A helical protein surface poses a mixed chemical problem: a binder must cover exposed aliphatic and aromatic side chains while accommodating the lysines, arginines and glutamates between them. The target here is a lysozyme inhibitor LprI family protein from Psychrosphaera, possibly a single domain of it, and the binder is an 88-residue helical miniprotein. All structures and outcomes described below are computed, and none has been measured.

Target sequence: MLNKKFLLVYLLLFVSEGLLANKIDAEYVDRFGVPEVNVCKTKFDDKVNYSACLDTVHTSKVRELEIWQKNIVFKLQEVAEINGRRDAITLFKSTSKEFEQFKNKNCKWQYLSMLPDASIAANMSKECHIYMTIQRTNELKQLSQFEFF

Starting binder: QSEIQIFAEYLEAANELQLILNLYMMQPNTPELQEALEKIKKLFEKMEDFFDNPDPDDDDEEEMEELFDELEELAEEIEKIMEKEDNQ

Predicted structure:
């Protein structure tokens, strides 16, 4: 049972990296080093299709973040049954909202700095949103493994 | 690790497989790839609903394992389809 689920996670991670590498000339490296953004840049040389590709990546990364946010909420609910600290749940949910506000502002100043070229500015903002979403997800995954749960 | 952690890892894997297909299919593709994408979308929705609703760790252990098995089978199917396309 444990070996089977370990094998699935390993195989899917291995397959996804291998399949992307086989499709893509890896010479381009985006400014944040995000593999899926590199795929988008390699596949599309026009700004419109590149932008649509970034939207697809961002949507997926937001869903990953939501998975790990729910994971922490569920674990905090279990802990609250023992220690009564439901305020920790409320505060965690507020940090998720504040993260979105911070992400919006942090990507917006980068957008503004690239004007008047609005298409370049928009794509740089989308790259920022993708990167920050990934970084927050990684943080929550690390927190989900701490013994305080 | 709790079962909540393990399920989150599987749900993430299903989401990543969906992304790979979406990126691969952003050009002309075959009906096989389109069908595979529909299958993974439906499976992800089933897994997400199971994850979001009460008692994923309890009376539903058999359903949970069936979802994991279905994902493993679908991942293998998708890999074969993509390898066949790469050989053409």
């Amino acid at each position: 049972m444990l070996n089977k689920k370990f094998l699935l996670v390993y195989l899917l991670l291995f397959v996804s990296e291998g399949l992307l590498a086989n499709k893509i000339d890896a010479e381009y490296v985006d400014r944040f080093g995000v593999p899926e953004v590199n795929v988008c840049k390699t596949k599309f040389d026009d700004k419109v299709n590149y932008s649509a590709c970034l939207d697809t990546v961002h949507t997926s990364k937001v869903r990953e973040l939501e998975i790990w946010q729910k994971n922490i909420v569920f674990k905090l609910q279990e802990v609250a049954e023992i220690n009564g600290r439901r305020d920790a749940i409320t505060l965690f949910k507020s940090t998720s909202k504040e993260f979105e506000q911070f992400k919006n502002k942090n990507c917006k100043w980068q957008y503004l700095s690239m004007l008047p070229d609005a298409s370049i500015a928009a794509n740089m903002s989308k790259e920022c949103h993708i990167y920050m979403t990934i970084q927050r997800t990684n943080e929550l995954k690390q927190l989900s493994q701490f013994e305080f749960f | 690790q709790s079962e909540i952690q393990i399920f989150a890892e599987y749900l993430e894997a299903a989401n990543e497989l969906q992304l790979i297909l979406n990126l691969y299919m952003m050009q002309p593709n075959t009906p096989e790839l389109q069908e595979a994408l529909e299958k993974i979308k439906k499976l992800f929705e089933k897994m997400e609903d199971f994850f979001d609703n009460p008692d994923p760790d309890d009376d539903d252990e058999e359903e949970m394992e069936e979802l994991f098995d279905e994902l493993e089978e679908l991942a293998e199917e998708i890999e074969k389809i993509m390898e066949k396309e790469d050989n053409q």

The binder's first helix initially runs from target W68 and N71, past S60, to target C53 and F44. Its second helix reaches target R63, K70 and F74. Each variant carries several binder mutations and is compared with the template, the best design so far.

Predicted affinity for the Q5->L, L19->F, E79->D variant goes down. Leucine still lies against target W68 but cannot make glutamine's hydrogen bonds to target K75 and S144. Phenylalanine keeps the partners of binder L19, although the pose shifts and binder E12 loses its hydrogen bond to target W68.

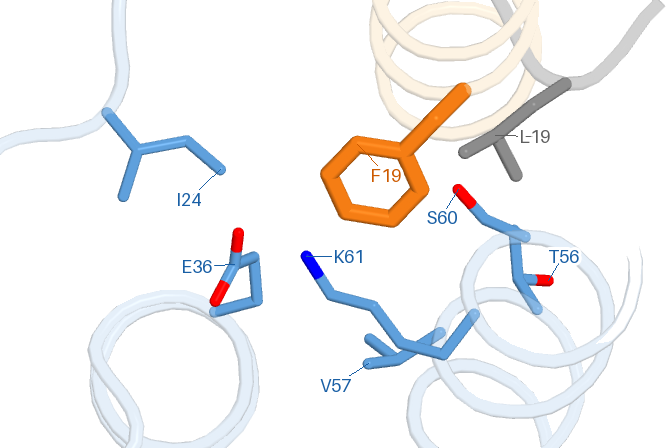
L19->F near target E36, T56, V57 and S60, with the old side chain gray, the new one orange and target residues blue. The close-ups each come from a single predicted structure, whose polar contacts are dashed; some don't hold up in repeat predictions, and the text doesn't count them.

According to the model, I20->L with L71->M and E72->F likely diminishes binding. Binder position 20 moves from target S16 to L19 and L20, while the other two reach target L12 and L11. These hydrophobic contacts bring no net benefit, and binder L23 loses its backbone hydrogen bond to target K43.

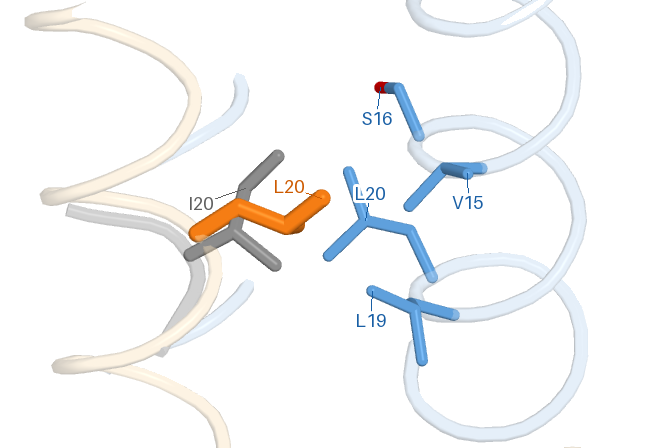
I20->L beside target V15, S16, L19 and L20.

Following Q5->E, F51->M and E61->H, the modelled complex is about equally stable, and the template is retained. Glutamate replaces the hydrogen bonds at position 5 with a salt bridge to target K75, plausibly a fair exchange. Methionine covers target K70, N71 and F74, as phenylalanine does.

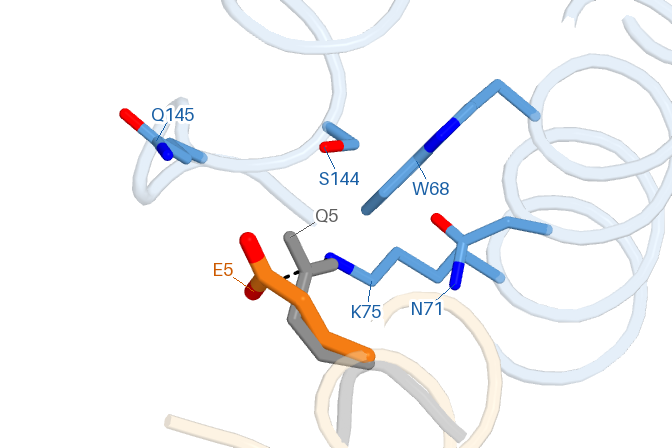
Q5->E with target W68, K75 and S144.

The predicted outcome of N15->H, E72->Y and M82->L for engagement of the target is a loss. Histidine rests against target R63 and I67 but gives up asparagine's hydrogen bonds to the side chain and backbone of target S60, which may require the compact amide. Binder position 82 also withdraws from target L19.

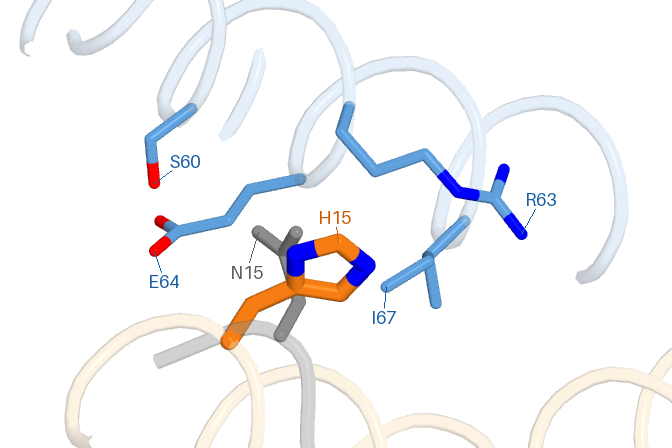
N15->H among target S60, R63, E64 and I67.

Introduced into the template, L11->I, L19->I and F68->P produce a large loss in predicted binding, leaving no reliable placement. The original leucines cover target I67 and the patch around target T56 and V57. Branching nearer the backbone may fit these poorly, and proline may break the binder's third helix.

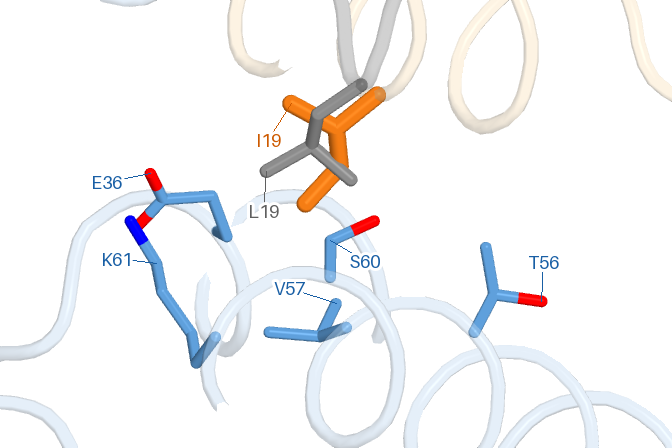
L19->I with target E36, T56, V57 and S60.

Computed affinity for the L19->N, Y24->M, E72->K variant falls. The binder docks differently, with its N19 against target I67 and its M24 against target L8. A polar amide probably substitutes poorly for leucine over target T56 and V57.

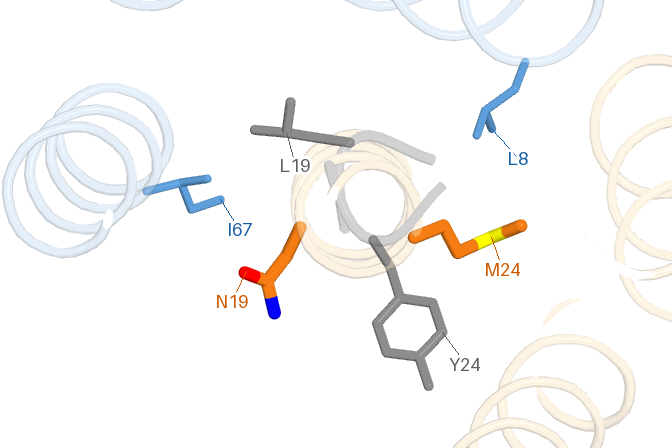
L19->N and Y24->M with target L8 and I67, the old binder laid onto the new pose.

The model suggests that I4->Y, I6->M and D86->N together have little effect on binding, so the template stands. Tyrosine keeps target F74 and trades N71 for E78, methionine loses target K5, and asparagine bonds to the backbone of target G18. Gains and losses appear to balance.

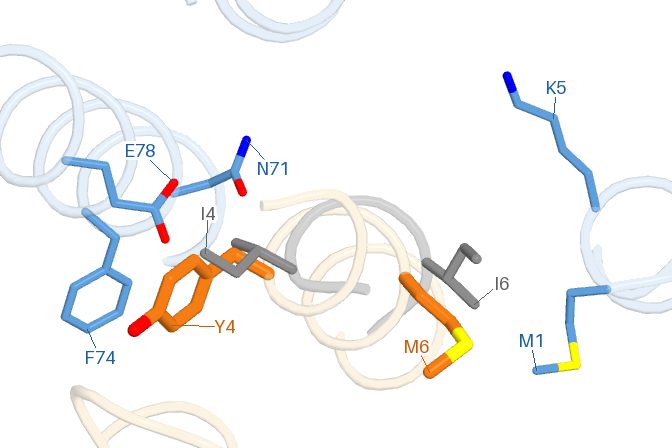
I4->Y and I6->M with target K5, N71, F74 and E78.

Following L11->F, E12->Q and L17->D, the complex is predicted to be far less stable, and no pose is convincing. Neutralizing binder E12 removes the charge that pairs with target K141, while a ring at position 11 may crowd target I67. Neither explanation is tested alone.

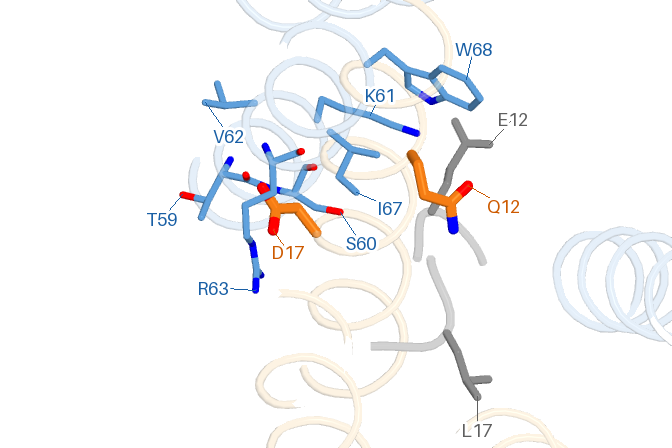
E12->Q and L17->D near target S60, R63, I67 and W68, the variant laid onto the earlier design's pose.

For L11->V, L19->N and Y24->F, the computed outcome is a large loss, again without a dependable pose. Valine shortens the side chain facing target I67 and asparagine makes position 19 polar, probably weakening both hydrophobic patches at once.

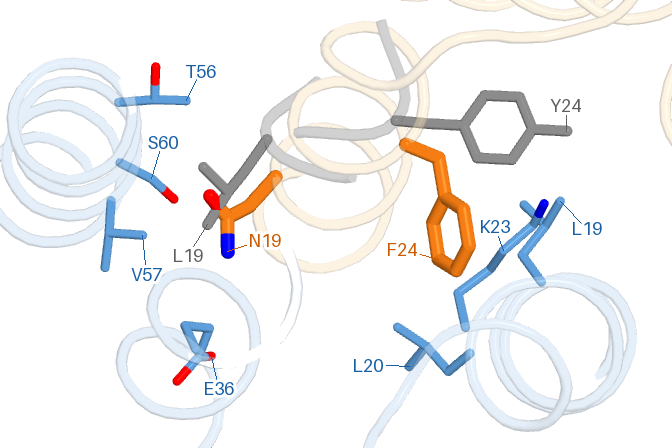
L19->N and Y24->F with target K23, T56, V57 and S60.

Placed in the template, E16->P, F44->N and D69->E sharply reduce predicted binding, and the model cannot dock the binder with confidence. Removing binder E16 should relieve repulsion from target E64, but proline probably distorts the main binding helix. Asparagine also removes the ring lying against target R63.

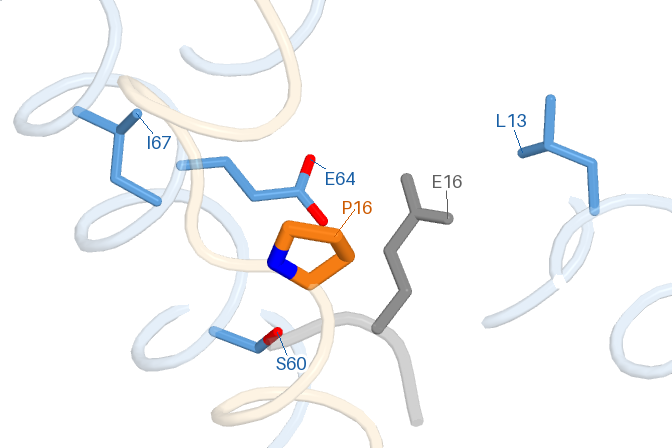
E16->P near target S60, E64 and I67, the variant laid onto the earlier design's pose.

Predicted affinity for the A8->F, Y24->H, D60->L variant rises greatly, and it becomes the template. Alanine reaches only target W68 and N71, whereas phenylalanine also covers I67 and K70, apparently filling space between aromatic and aliphatic surfaces. Binder Q5 gains a hydrogen bond to target N71. Binder H24 only grazes target K43 and binder L60 makes no lasting contact, so the ring is the likeliest cause, though it is not isolated.

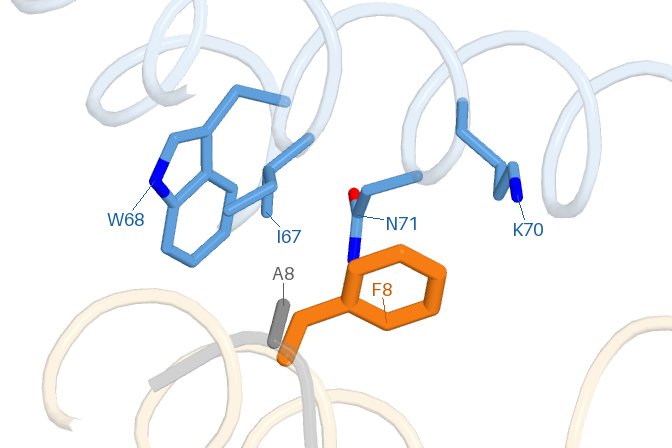
A8->F among target I67, W68, K70 and N71.

From what the model says, L17->Y, I20->T and F44->A likely weaken binding. Tyrosine reaches target L11 and V15, but threonine retreats from target V15 and L19. Alanine abandons target R63 and I67, suggesting that the second helix supplies useful cover.

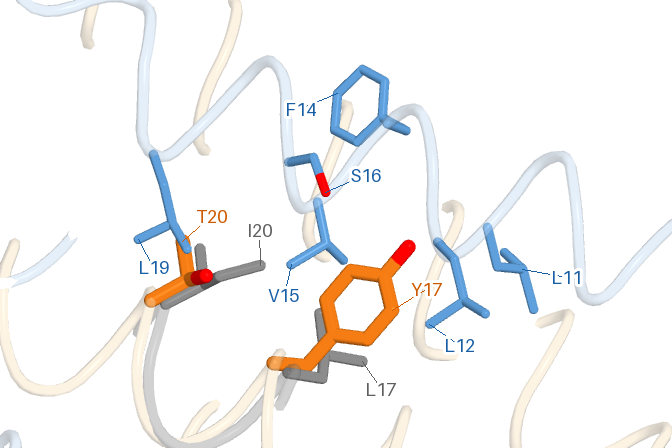
L17->Y and I20->T with target L11, V15 and L19.

With Y10->F, E65->H and F68->R, the modelled complex is much less stable. Position 10 moves from target L8 to K4, and the other two make no steady contact. Binder Q5 loses target W68, K75 and S144, an indirect effect that the local contacts do not explain.

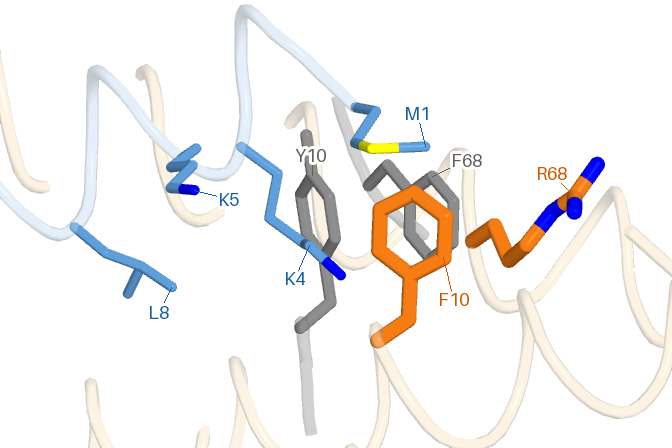
Y10->F and F68->R with target M1, K4, K5 and L8.

The predicted result of E9->G, E12->Q and F68->Y is a large loss of engagement. Glycine leaves target W68 and may loosen the helix, while glutamine loses both W68 and the salt bridge to target K141. The pose shifts and binder Q5 again loses its hold, despite tyrosine's new contacts with target K4 and L8.

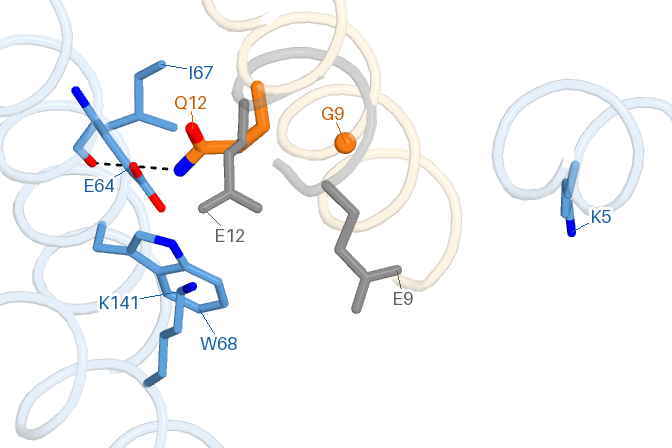
E12->Q and E9->G with target E64, I67, W68 and K141.

Introducing F51->W, E65->R and F68->Y produces a loss in computed binding. Tryptophan keeps target F74 but loses K70, perhaps because the larger ring sits less well between them. Neither accompanying residue engages the target steadily.

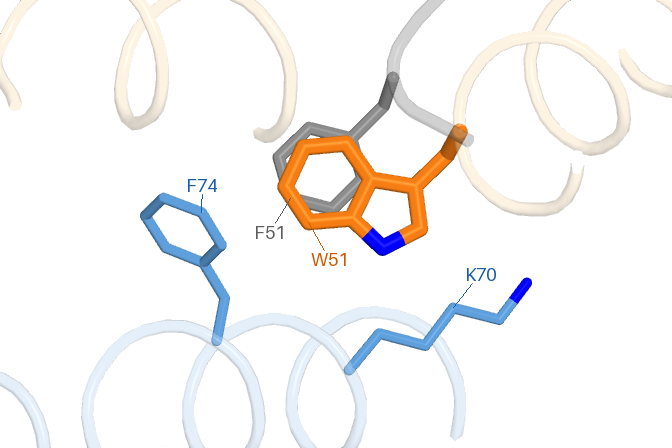
F51->W beside target K70 and F74.

Predicted affinity for the N29->E, P56->L, E63->Y variant goes up, and it replaces the template. Asparagine makes no lasting contact from the loop, whereas glutamate lies along target K43 and forms a salt bridge. The pose shifts, adding a backbone hydrogen bond from binder Q27 to that lysine. Charge pairing is a plausible cause, although the other mutations, both without steady contacts, could act through the fold.

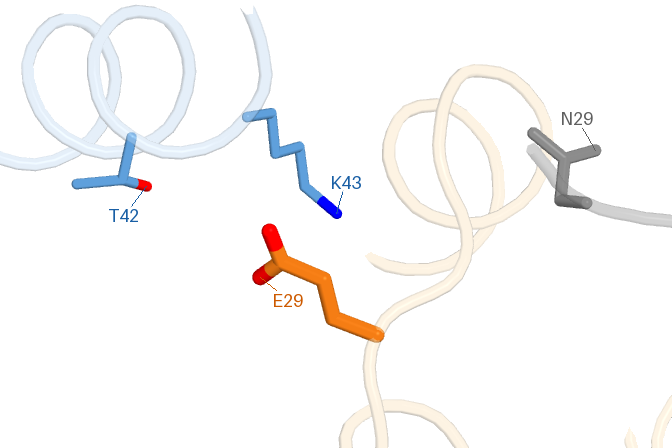
N29->E with target T42 and K43, the old binder laid onto the new pose.

By the model's account, Q1->M, E12->Q and L23->I likely diminish binding greatly. Glutamine hydrogen-bonds to target E64, W68 and K141 but forms no salt bridge, which may matter more than relieving repulsion from E64. Isoleucine exchanges target T56 and V57 for C53, and binder M26 also loses target T56.

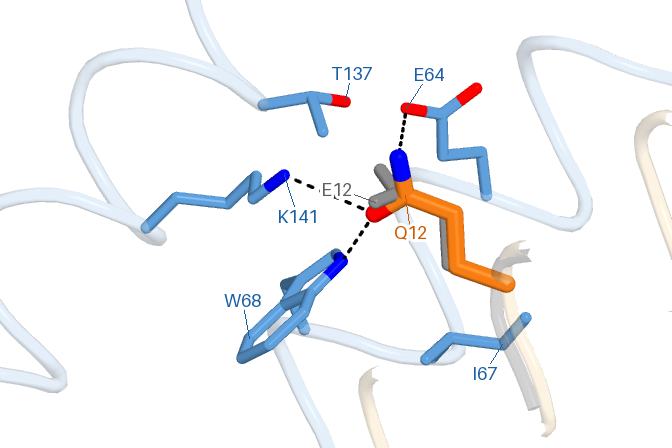
E12->Q among target E64, W68 and K141.

After I4->L, E38->A and D59->R, the predicted complex is far less stable. Position 4 only brushes the target before and after, and the others make no steady contact, so local contacts explain little. The pose shifts, loosening the hold of binder Q27 and E29 on target K43.

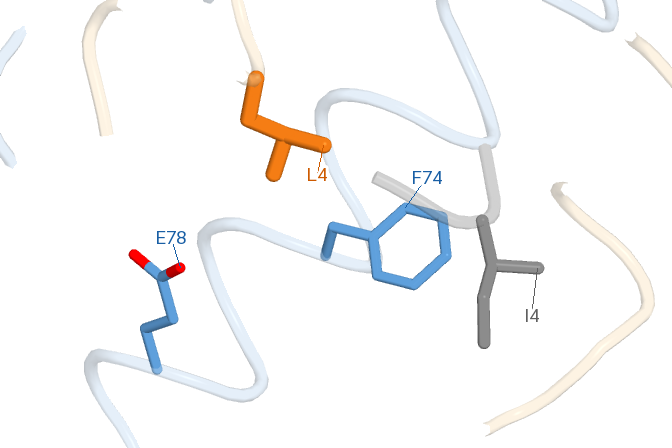
I4->L near target F74 and E78, the old binder laid onto the new pose.

The modelled outcome of F8->A, E9->R and L23->I is a large loss. Alanine retains only target W68, surrendering I67, K70 and N71, consistent with the ring being important. Arginine still meets target W68, but isoleucine again leaves target T56 and V57, so the cost cannot be assigned to one mutation.

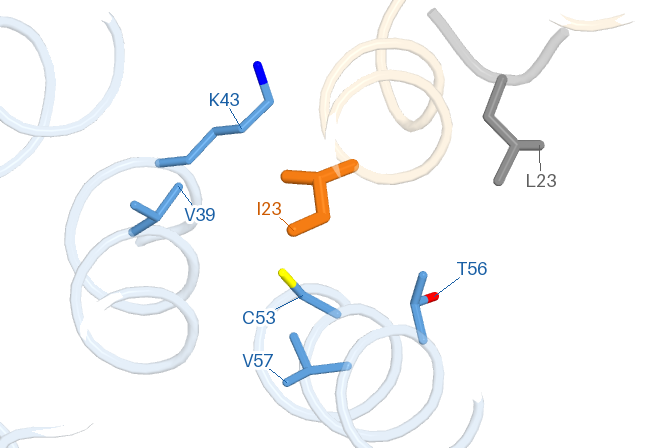
L23->I with target K43, C53, T56 and V57, the old binder laid onto the new pose.

The best design overall carries A8->F, Y24->H, N29->E, P56->L, D60->L and E63->Y. It has a confidently modelled interface and is predicted to bind far better than the start.

Final binder: QSEIQIFFEYLEAANELQLILNLHMMQPETPELQEALEKIKKLFEKMEDFFDNPDLDDDLEEYMEELFDELEELAEEIEKIMEKEDNQ

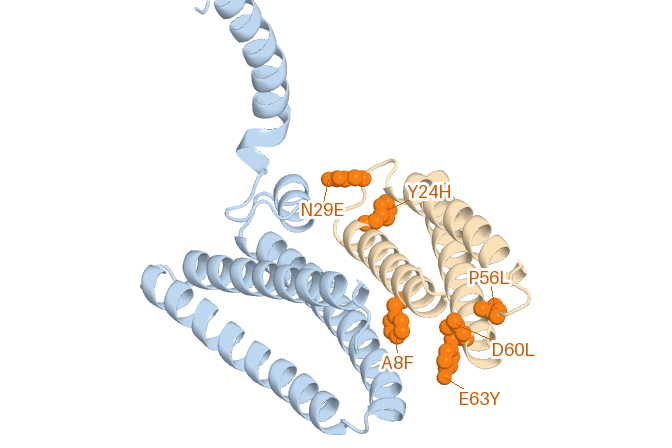
The final complex, with the target pale blue, the binder pale orange and side chains that differ from the start as orange spheres.

The predictions favor an interface carried by the binder's first helix and the loop after it. Around target W68, they favor an aromatic ring at binder position 8, glutamate at 9, a polar side chain at 5 that reaches target K75, and glutamate at 12 paired with target K141. Further along, binder N15 bonds to target S60, leucines at 11, 19 and 23 cover target I67, T56 and V57, and binder M26 meets target F44 and C53. Target K43 takes acidic partners at binder positions 29 and 32.

Since mutations come in groups, the cautions are also inferences. The predictions disfavor proline or glycine within the helices, neutralizing position 12, shrinking positions 8 or 44, and replacing the interface leucines with polar, aromatic or beta-branched residues. Extra hydrophobic contact with the target's N-terminal segment brings no evident predicted gain.